# Mutating a minibinder against a Pseudobutyrivibrio DUF5082 protein

The target is a DUF5082 domain-containing protein from Pseudobutyrivibrio, or possibly one domain of it.

Target sequence: MGDISSLQREIYRLEDEIRELQKEKEVGEDFIDEVNRGVSHNDEEFDRRYSLATGMGEKRGRATFAEKLMSRMQNNYGQIKRQQIAESANNMLNKAFNRIYEIEDAIANKRQQISNLENEIARIIAAQEEERRRHEACC

Starting binder: MAKDLYRRFKRILAEARREAEAESDPEVLREIRKAFDQAEDLFRRLYPALKLFFDSDDAPEDLYNFFRRIVELLLAIYRLASAAARAD

In silico complex, binder last:
Amino acid sequence: MGDISSLQREIYRLEDEIRELQKEKEVGEDFIDEVNRGVSHNDEEFDRRYSLATGMGEKRGRATFAEKLMSRMQNNYGQIKRQQIAESANNMLNKAFNRIYEIEDAIANKRQQISNLENEIARIIAAQEEERRRHEACC
Amino acid sequence: MAKDLYRRFKRILAEARREAEAESDPEVLREIRKAFDQAEDLFRRLYPALKLFFDSDDAPEDLYNFFRRIVELLLAIYRLASAAARAD
């Protein structure tokens, strides 16, 4: 027994594990933010870059060339590729959210274990106090 | 897998940069270089999370596909801009 100290050490270990899980969760949240920011940036820059490409094709005397550029956009063009980029981002985001849910569940389980240990410590203290009272009453 | 992802991304980016360096229009060349630098910077910010957050198995391929598709889109846009600039 000496078991209050043992139980307290286990609580400290669980608290350390929770801190490490919280750090991992923050890494996941930052990753989600960076992916979302990367997709948004790509979309914003796509419109500007697309306007550059089409504007150059519409120089004076280039109407047929502009039509050719539009046809190429329909074949390999940015809307399909933007959709594919978003698909890859969504796959990554889903995996990140799933991992964060697992981390949150692990944290909740460890917090329950800490509560159980705290209750055990309280029971030990109560038993020690009751024994002290019995000893004192004897006298 | 994480080291293989890094090599694969660097390879596709190097191939894209080599194609872009054939561009004679200085405005197009500046813009595509900047776009590739931005893509590489995002990769560098995202890559470390694979070591800490995602296990090595599934996330490396999704990250590779994400960046491969970005590089492909950049090349498609700038190939059109380059063609428009050279039509003379």

All structures and outcomes here are computed predictions, plausible but untested by experiment.

## Design 1: Phe53Gln

With Phe53Gln, the binder is predicted to bind worse than the starting design, which remains the running best. Phe53, on binder helix 2, lies among target Glu24, Val27, Gly28, Ala96, Arg99, Ile100 and Ile103. Glutamine hydrogen-bonds to the Gly28 backbone and still meets Arg99, but loses the hydrophobic partners, apparently a poor trade.

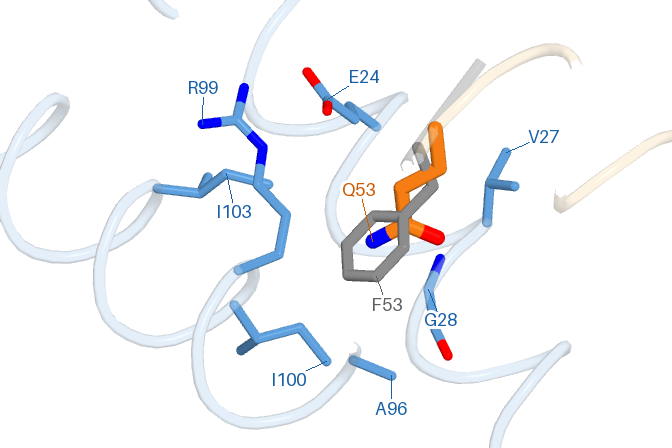
Phe53Gln, with the old side chain gray, the new one orange and target residues, including Val27, Gly28 and Ile100, blue. In every panel, a dashed line is a polar contact in that particular model; the text follows the consensus of the predictions, so the two can differ.

## Design 2: Phe54Glu

Phe54Glu leaves predicted affinity about level and is not kept. The original ring, in the loop after binder helix 2, rests against target Phe31, Lys95 and Ala96, whereas glutamate finds no lasting partner. Those contacts seem dispensable, although a shift of binder Leu52 toward target Glu24 and Arg99 may compensate.

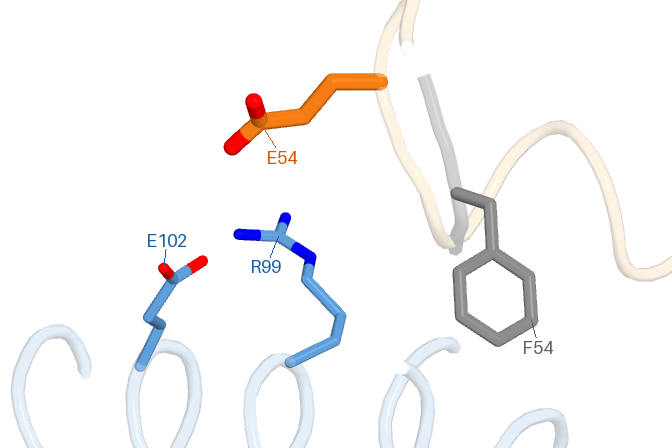
Phe54Glu near target Arg99 and Glu102, with the old binder superimposed on the new pose.

## Design 3: Phe54Leu

Phe54Leu makes little difference to the modelled interface, so the running best stands. Leucine keeps the contacts with target Phe31, Lys95 and Ala96, suggesting that an aromatic ring offers nothing special here.

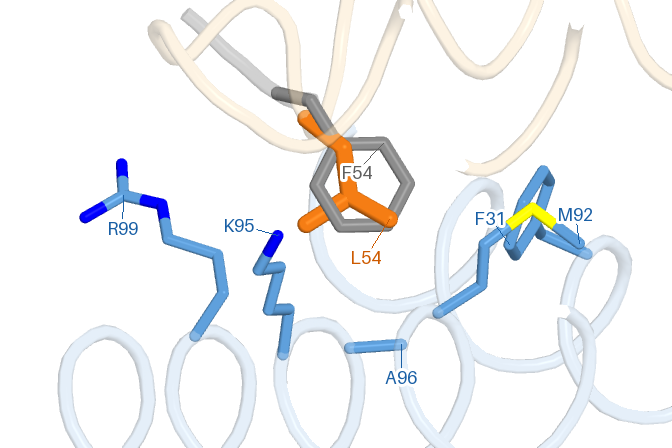
Phe54Leu beside target Phe31, Lys95 and Ala96.

## Design 4: Leu63Pro

The Leu63Pro design is predicted to bind about as well as the running best and is set aside. Both side chains touch target Met92 from binder helix 3. Proline usually disrupts helices, but may be tolerated this near the start of one.

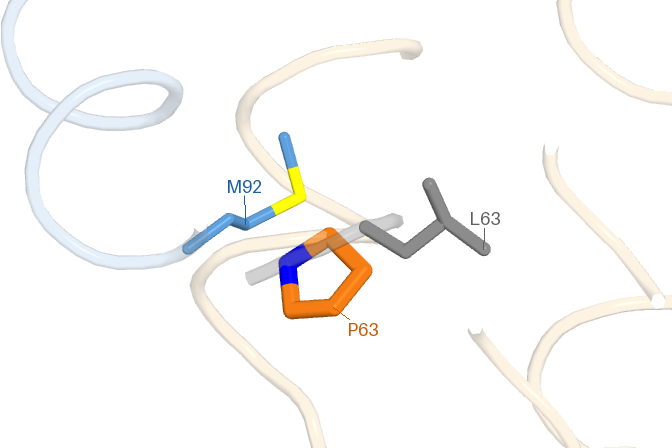
Leu63Pro next to target Met92.

## Design 5: Glu31Gln, Phe53Lys and Ala84Val

Combining Glu31Gln, Phe53Lys and Ala84Val makes predicted affinity fall sharply, and all are discarded. In the running best, binder Glu31 forms a salt bridge with target Arg48, and binder Ala84 meets target Arg62 and Phe65. The mutant cannot be placed reliably, so its contacts are unknown. Lysine in the largely hydrophobic site of Phe53 is a plausible cause, but is not tested alone.

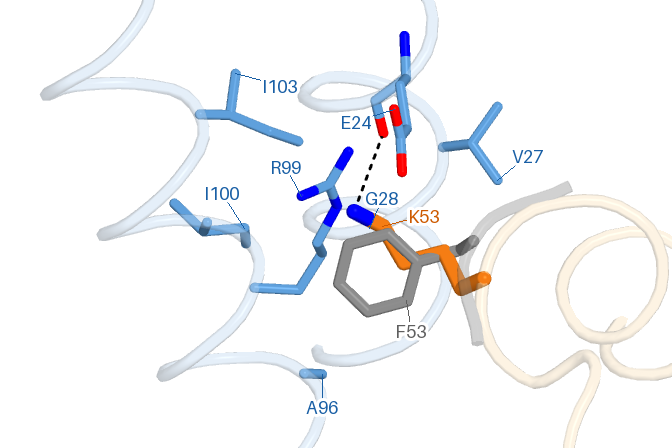
Phe53Lys with target Val27, Arg99, Ile100 and Ile103.

## Design 6: Ala49Leu, Phe53Tyr and Ala87Glu

With Ala49Leu, Phe53Tyr and Ala87Glu, the modelled interface deteriorates, and none is kept. Binder Leu49 adds target Val27 and Asp30 to its existing partner, Phe31, while binder Glu87 makes no stable contact. Tyrosine leaves most of the phenylalanine's site and hydrogen-bonds to the backbone of target Met92 and Ala96. Its hydroxyl may fit the old site poorly, or the larger Leu49 may crowd it out.

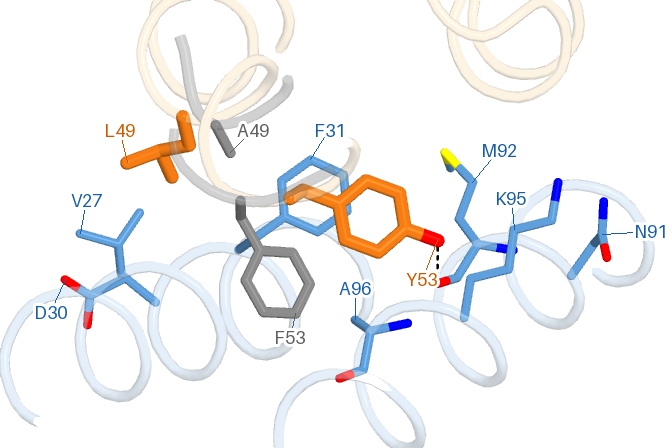
Phe53Tyr and Ala49Leu among target Val27, Phe31, Met92 and Ala96.

## Design 7: Ala83Met

Ala83Met has essentially no effect on predicted affinity and is dropped. Late in binder helix 3, alanine only grazes target Phe65, while methionine reaches target Leu69. That extra packing appears to add little.

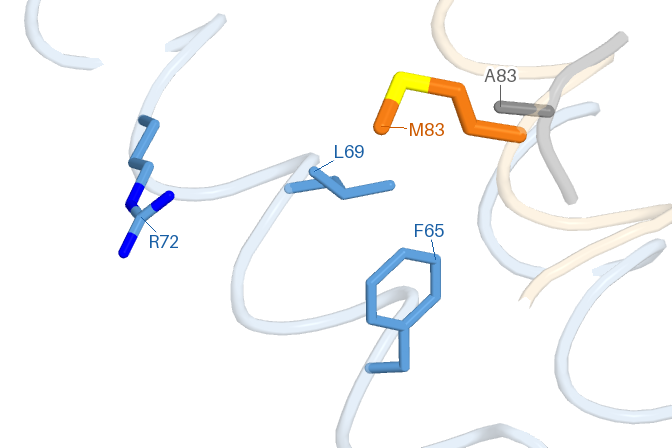
Ala83Met near target Phe65, Leu69 and Arg72.

## Design 8: Phe53Tyr, Ile70Met and Ala87Arg

A binder carrying Phe53Tyr, Ile70Met and Ala87Arg is predicted to bind far worse, leaving the running best unchanged. Its Met70 trades target Ile85 for Asn42, and its Arg87 leans on target Phe65. Tyr53 retains only target Glu24 and Arg99. Lost hydrophobic packing would echo Design 1, though the other mutations may contribute.

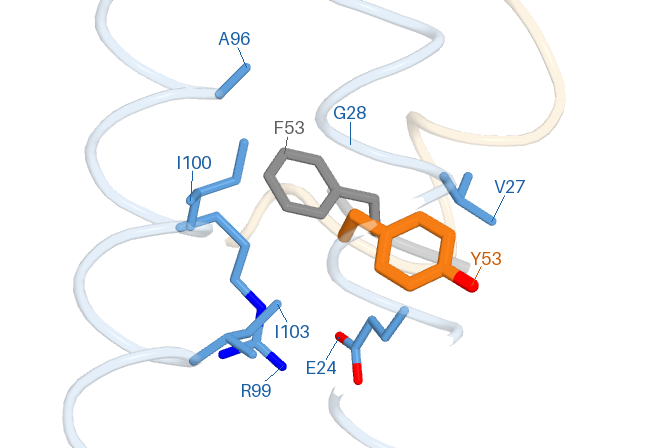
Phe53Tyr with target Glu24, Val27, Arg99 and Ile100.

## Design 9: Phe53Glu

Phe53Glu alone causes a steep fall in predicted affinity and is rejected. Where phenylalanine nestles between target helices, glutamate merely brushes target Arg99. Burying a carboxylate is costly, which may explain why it fares worse than neutral glutamine.

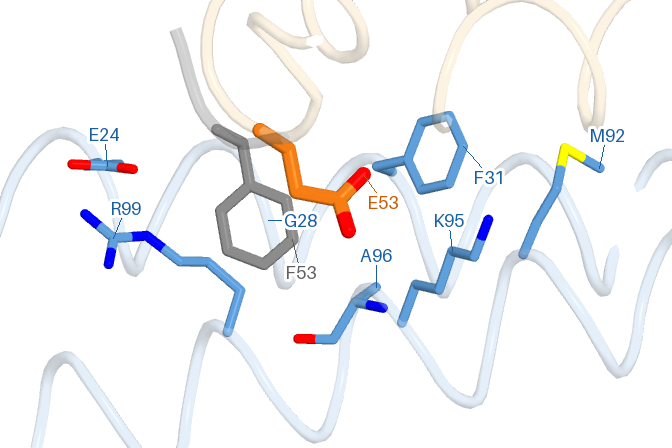
Phe53Glu with target Glu24, Phe31, Ala96 and Arg99.

## Design 10: Glu31Met, Leu42Gln and Arg45Tyr

Under Glu31Met, Leu42Gln and Arg45Tyr, all on binder helix 2, the modelled interface deteriorates badly, and none carries forward. The mutations remove the charges that pair with target Arg48 and Glu34, plus a leucine lying against target Glu34 and Gly38. No trustworthy arrangement of the complex emerges to show which loss matters.

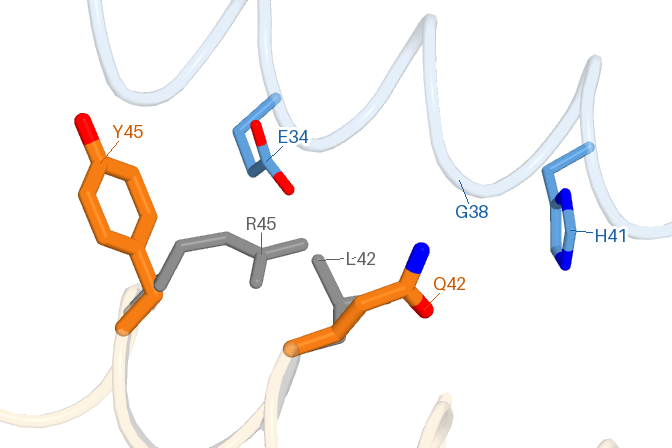
Leu42Gln and Arg45Tyr with target Glu34, Gly38 and His41.

## Design 11: Val28Leu

After Val28Leu, predicted affinity holds steady, so valine stays. Either residue contacts target Met56 from binder helix 2, and the longer one finds no additional partner.

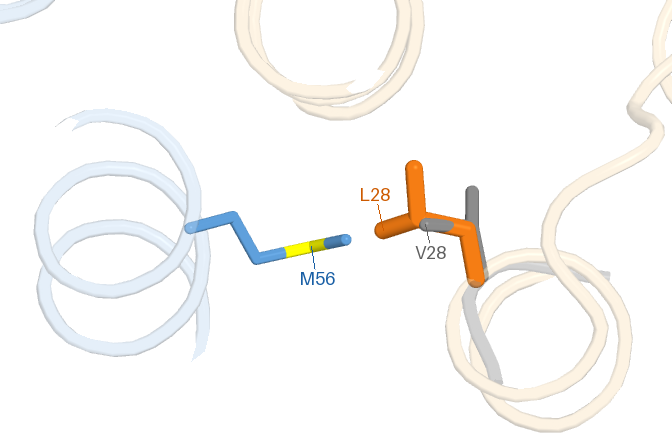
Val28Leu beside target Met56.

## Design 12: Leu63Met

Leu63Met is predicted to bind much like the running best and is not adopted. Methionine keeps target Met92 and also reaches target Phe31. Since leucine, proline and methionine perform alike, this position seems undemanding about nonpolar shape.

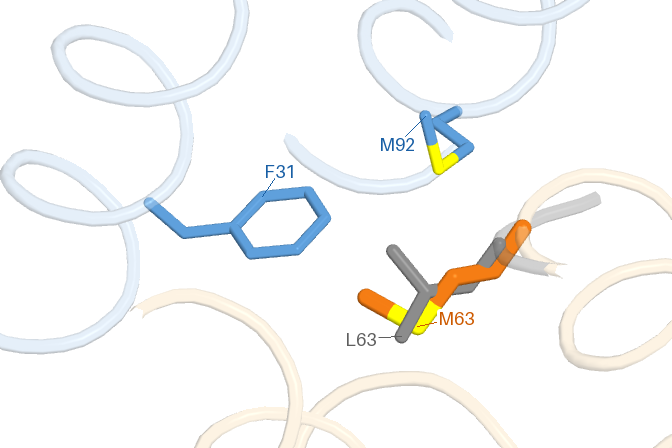
Leu63Met with target Phe31 and Met92.

## Design 13: Arg45Tyr

With Arg45Tyr by itself, the binder is predicted to bind far worse, and arginine is retained. Arg45 lies against target Glu34 and forms a salt bridge that neutral tyrosine cannot replace. The mutant's placement is uncertain, so ring bulk could matter as well as charge. This mutation could be enough to explain Design 10, without clearing its companions there.

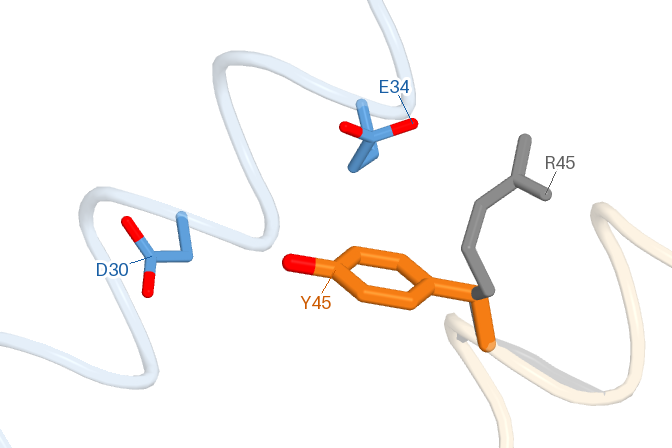
Arg45Tyr with target Asp30 and Glu34.

## Design 14: Leu73Gln

Leu73Gln raises predicted affinity and becomes the running best. In the middle of binder helix 3, glutamine preserves leucine's packing against target Phe46, Lys81 and Ile85 while adding a hydrogen bond to target Asn42. The gain probably comes from satisfying a polar neighbor without sacrificing packing, unlike glutamine at position 53. Elsewhere, binder Asp58 gains a salt bridge with target Lys95.

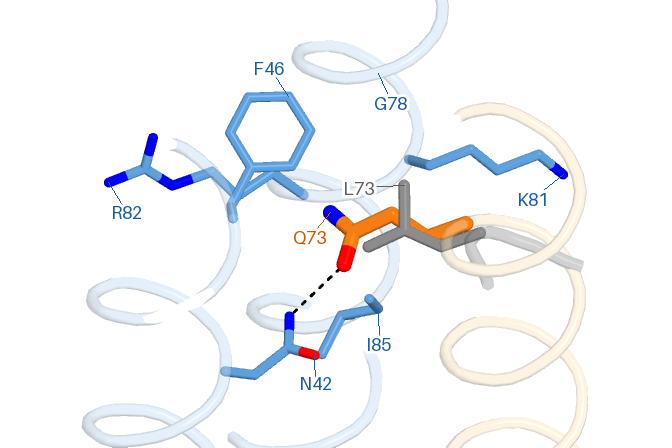
Leu73Gln among target Asn42, Phe46, Lys81 and Ile85.

## Design 15: Ala59Val, Leu74Ile and Ala81Leu

When Ala59Val, Leu74Ile and Ala81Leu join Gln73 on binder helix 3, the modelled interface improves, giving a new running best. Val59 picks up target Lys95, and Leu81 extends from target Ala53 to Leu52 as well. Ile74 gives up leucine's contact with target Arg49, which now pairs with binder Glu31. Better space filling and the new salt bridge may both help, but no single mutation can be credited.

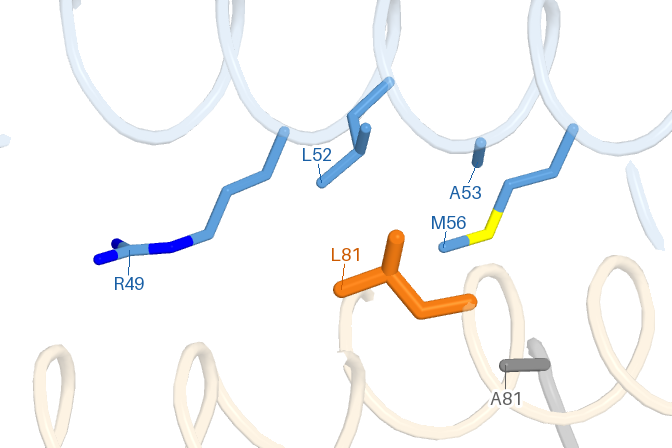
Ala81Leu near target Arg49, Leu52, Ala53 and Met56.

## Design 16: Leu46Asn, Arg69Ala and Arg79Glu

Adding Leu46Asn, Arg69Ala and Arg79Glu lowers predicted affinity, so they are left out. Binder Asn46 keeps target Phe31 but loses Glu34 and Val35. Binder Ala69 touches only target Ile85, forfeiting hydrogen bonds to target Ser88 and the Gln84 backbone. Binder position 79 switches from target Gln74 to Met73. Reduced packing and lost hydrogen bonds are both plausible causes.

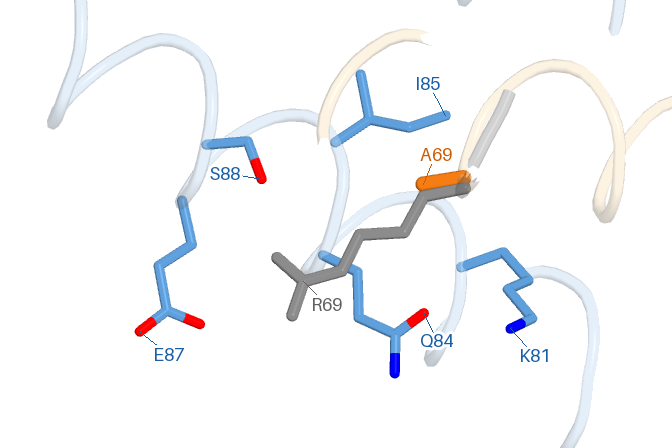
Arg69Ala with target Lys81, Gln84, Ile85 and Ser88.

## The final design and what the target wants

Design 15 is the overall best. It carries Ala59Val, Leu73Gln, Leu74Ile and Ala81Leu, has a confidently modelled interface, and is predicted to bind far better than the start.

Final binder: MAKDLYRRFKRILAEARREAEAESDPEVLREIRKAFDQAEDLFRRLYPALKLFFDSDDVPEDLYNFFRRIVEQILAIYRLLSAAARAD

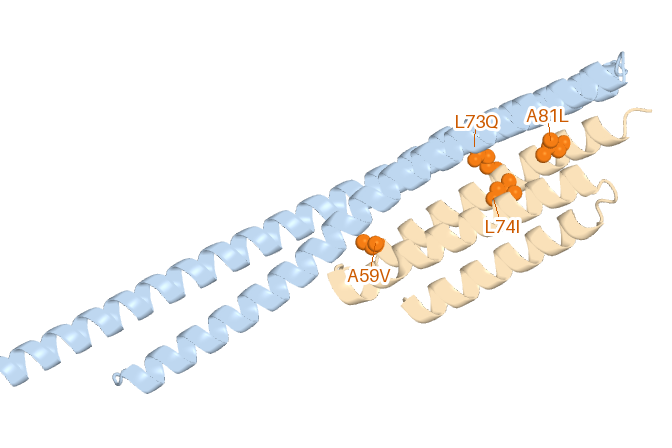
The final complex, with the target pale blue, the binder pale orange and the mutated side chains as orange spheres.

The predictions most clearly favor phenylalanine at binder position 53, against target Val27, Ile100 and Ile103, and arginine at 45, paired with target Glu34. At 73 they favor glutamine, which combines packing with a hydrogen bond to target Asn42. Binder Val59, Ile74 and Leu81 are favored as a group, and the case for keeping Leu46 and Arg69 also rests on combined mutations. Binder Phe66 packs broadly around target Val39, Ile85 and Met92, but its importance is untested.

The substitutions tried at binder positions 28, 54, 63 and 83 change little, even when they add contacts. The predictions argue against polar or charged replacements for Phe53, against tyrosine at 45 and, less certainly, against tyrosine at 53. A new hydrogen bond appears to help when the surrounding packing survives.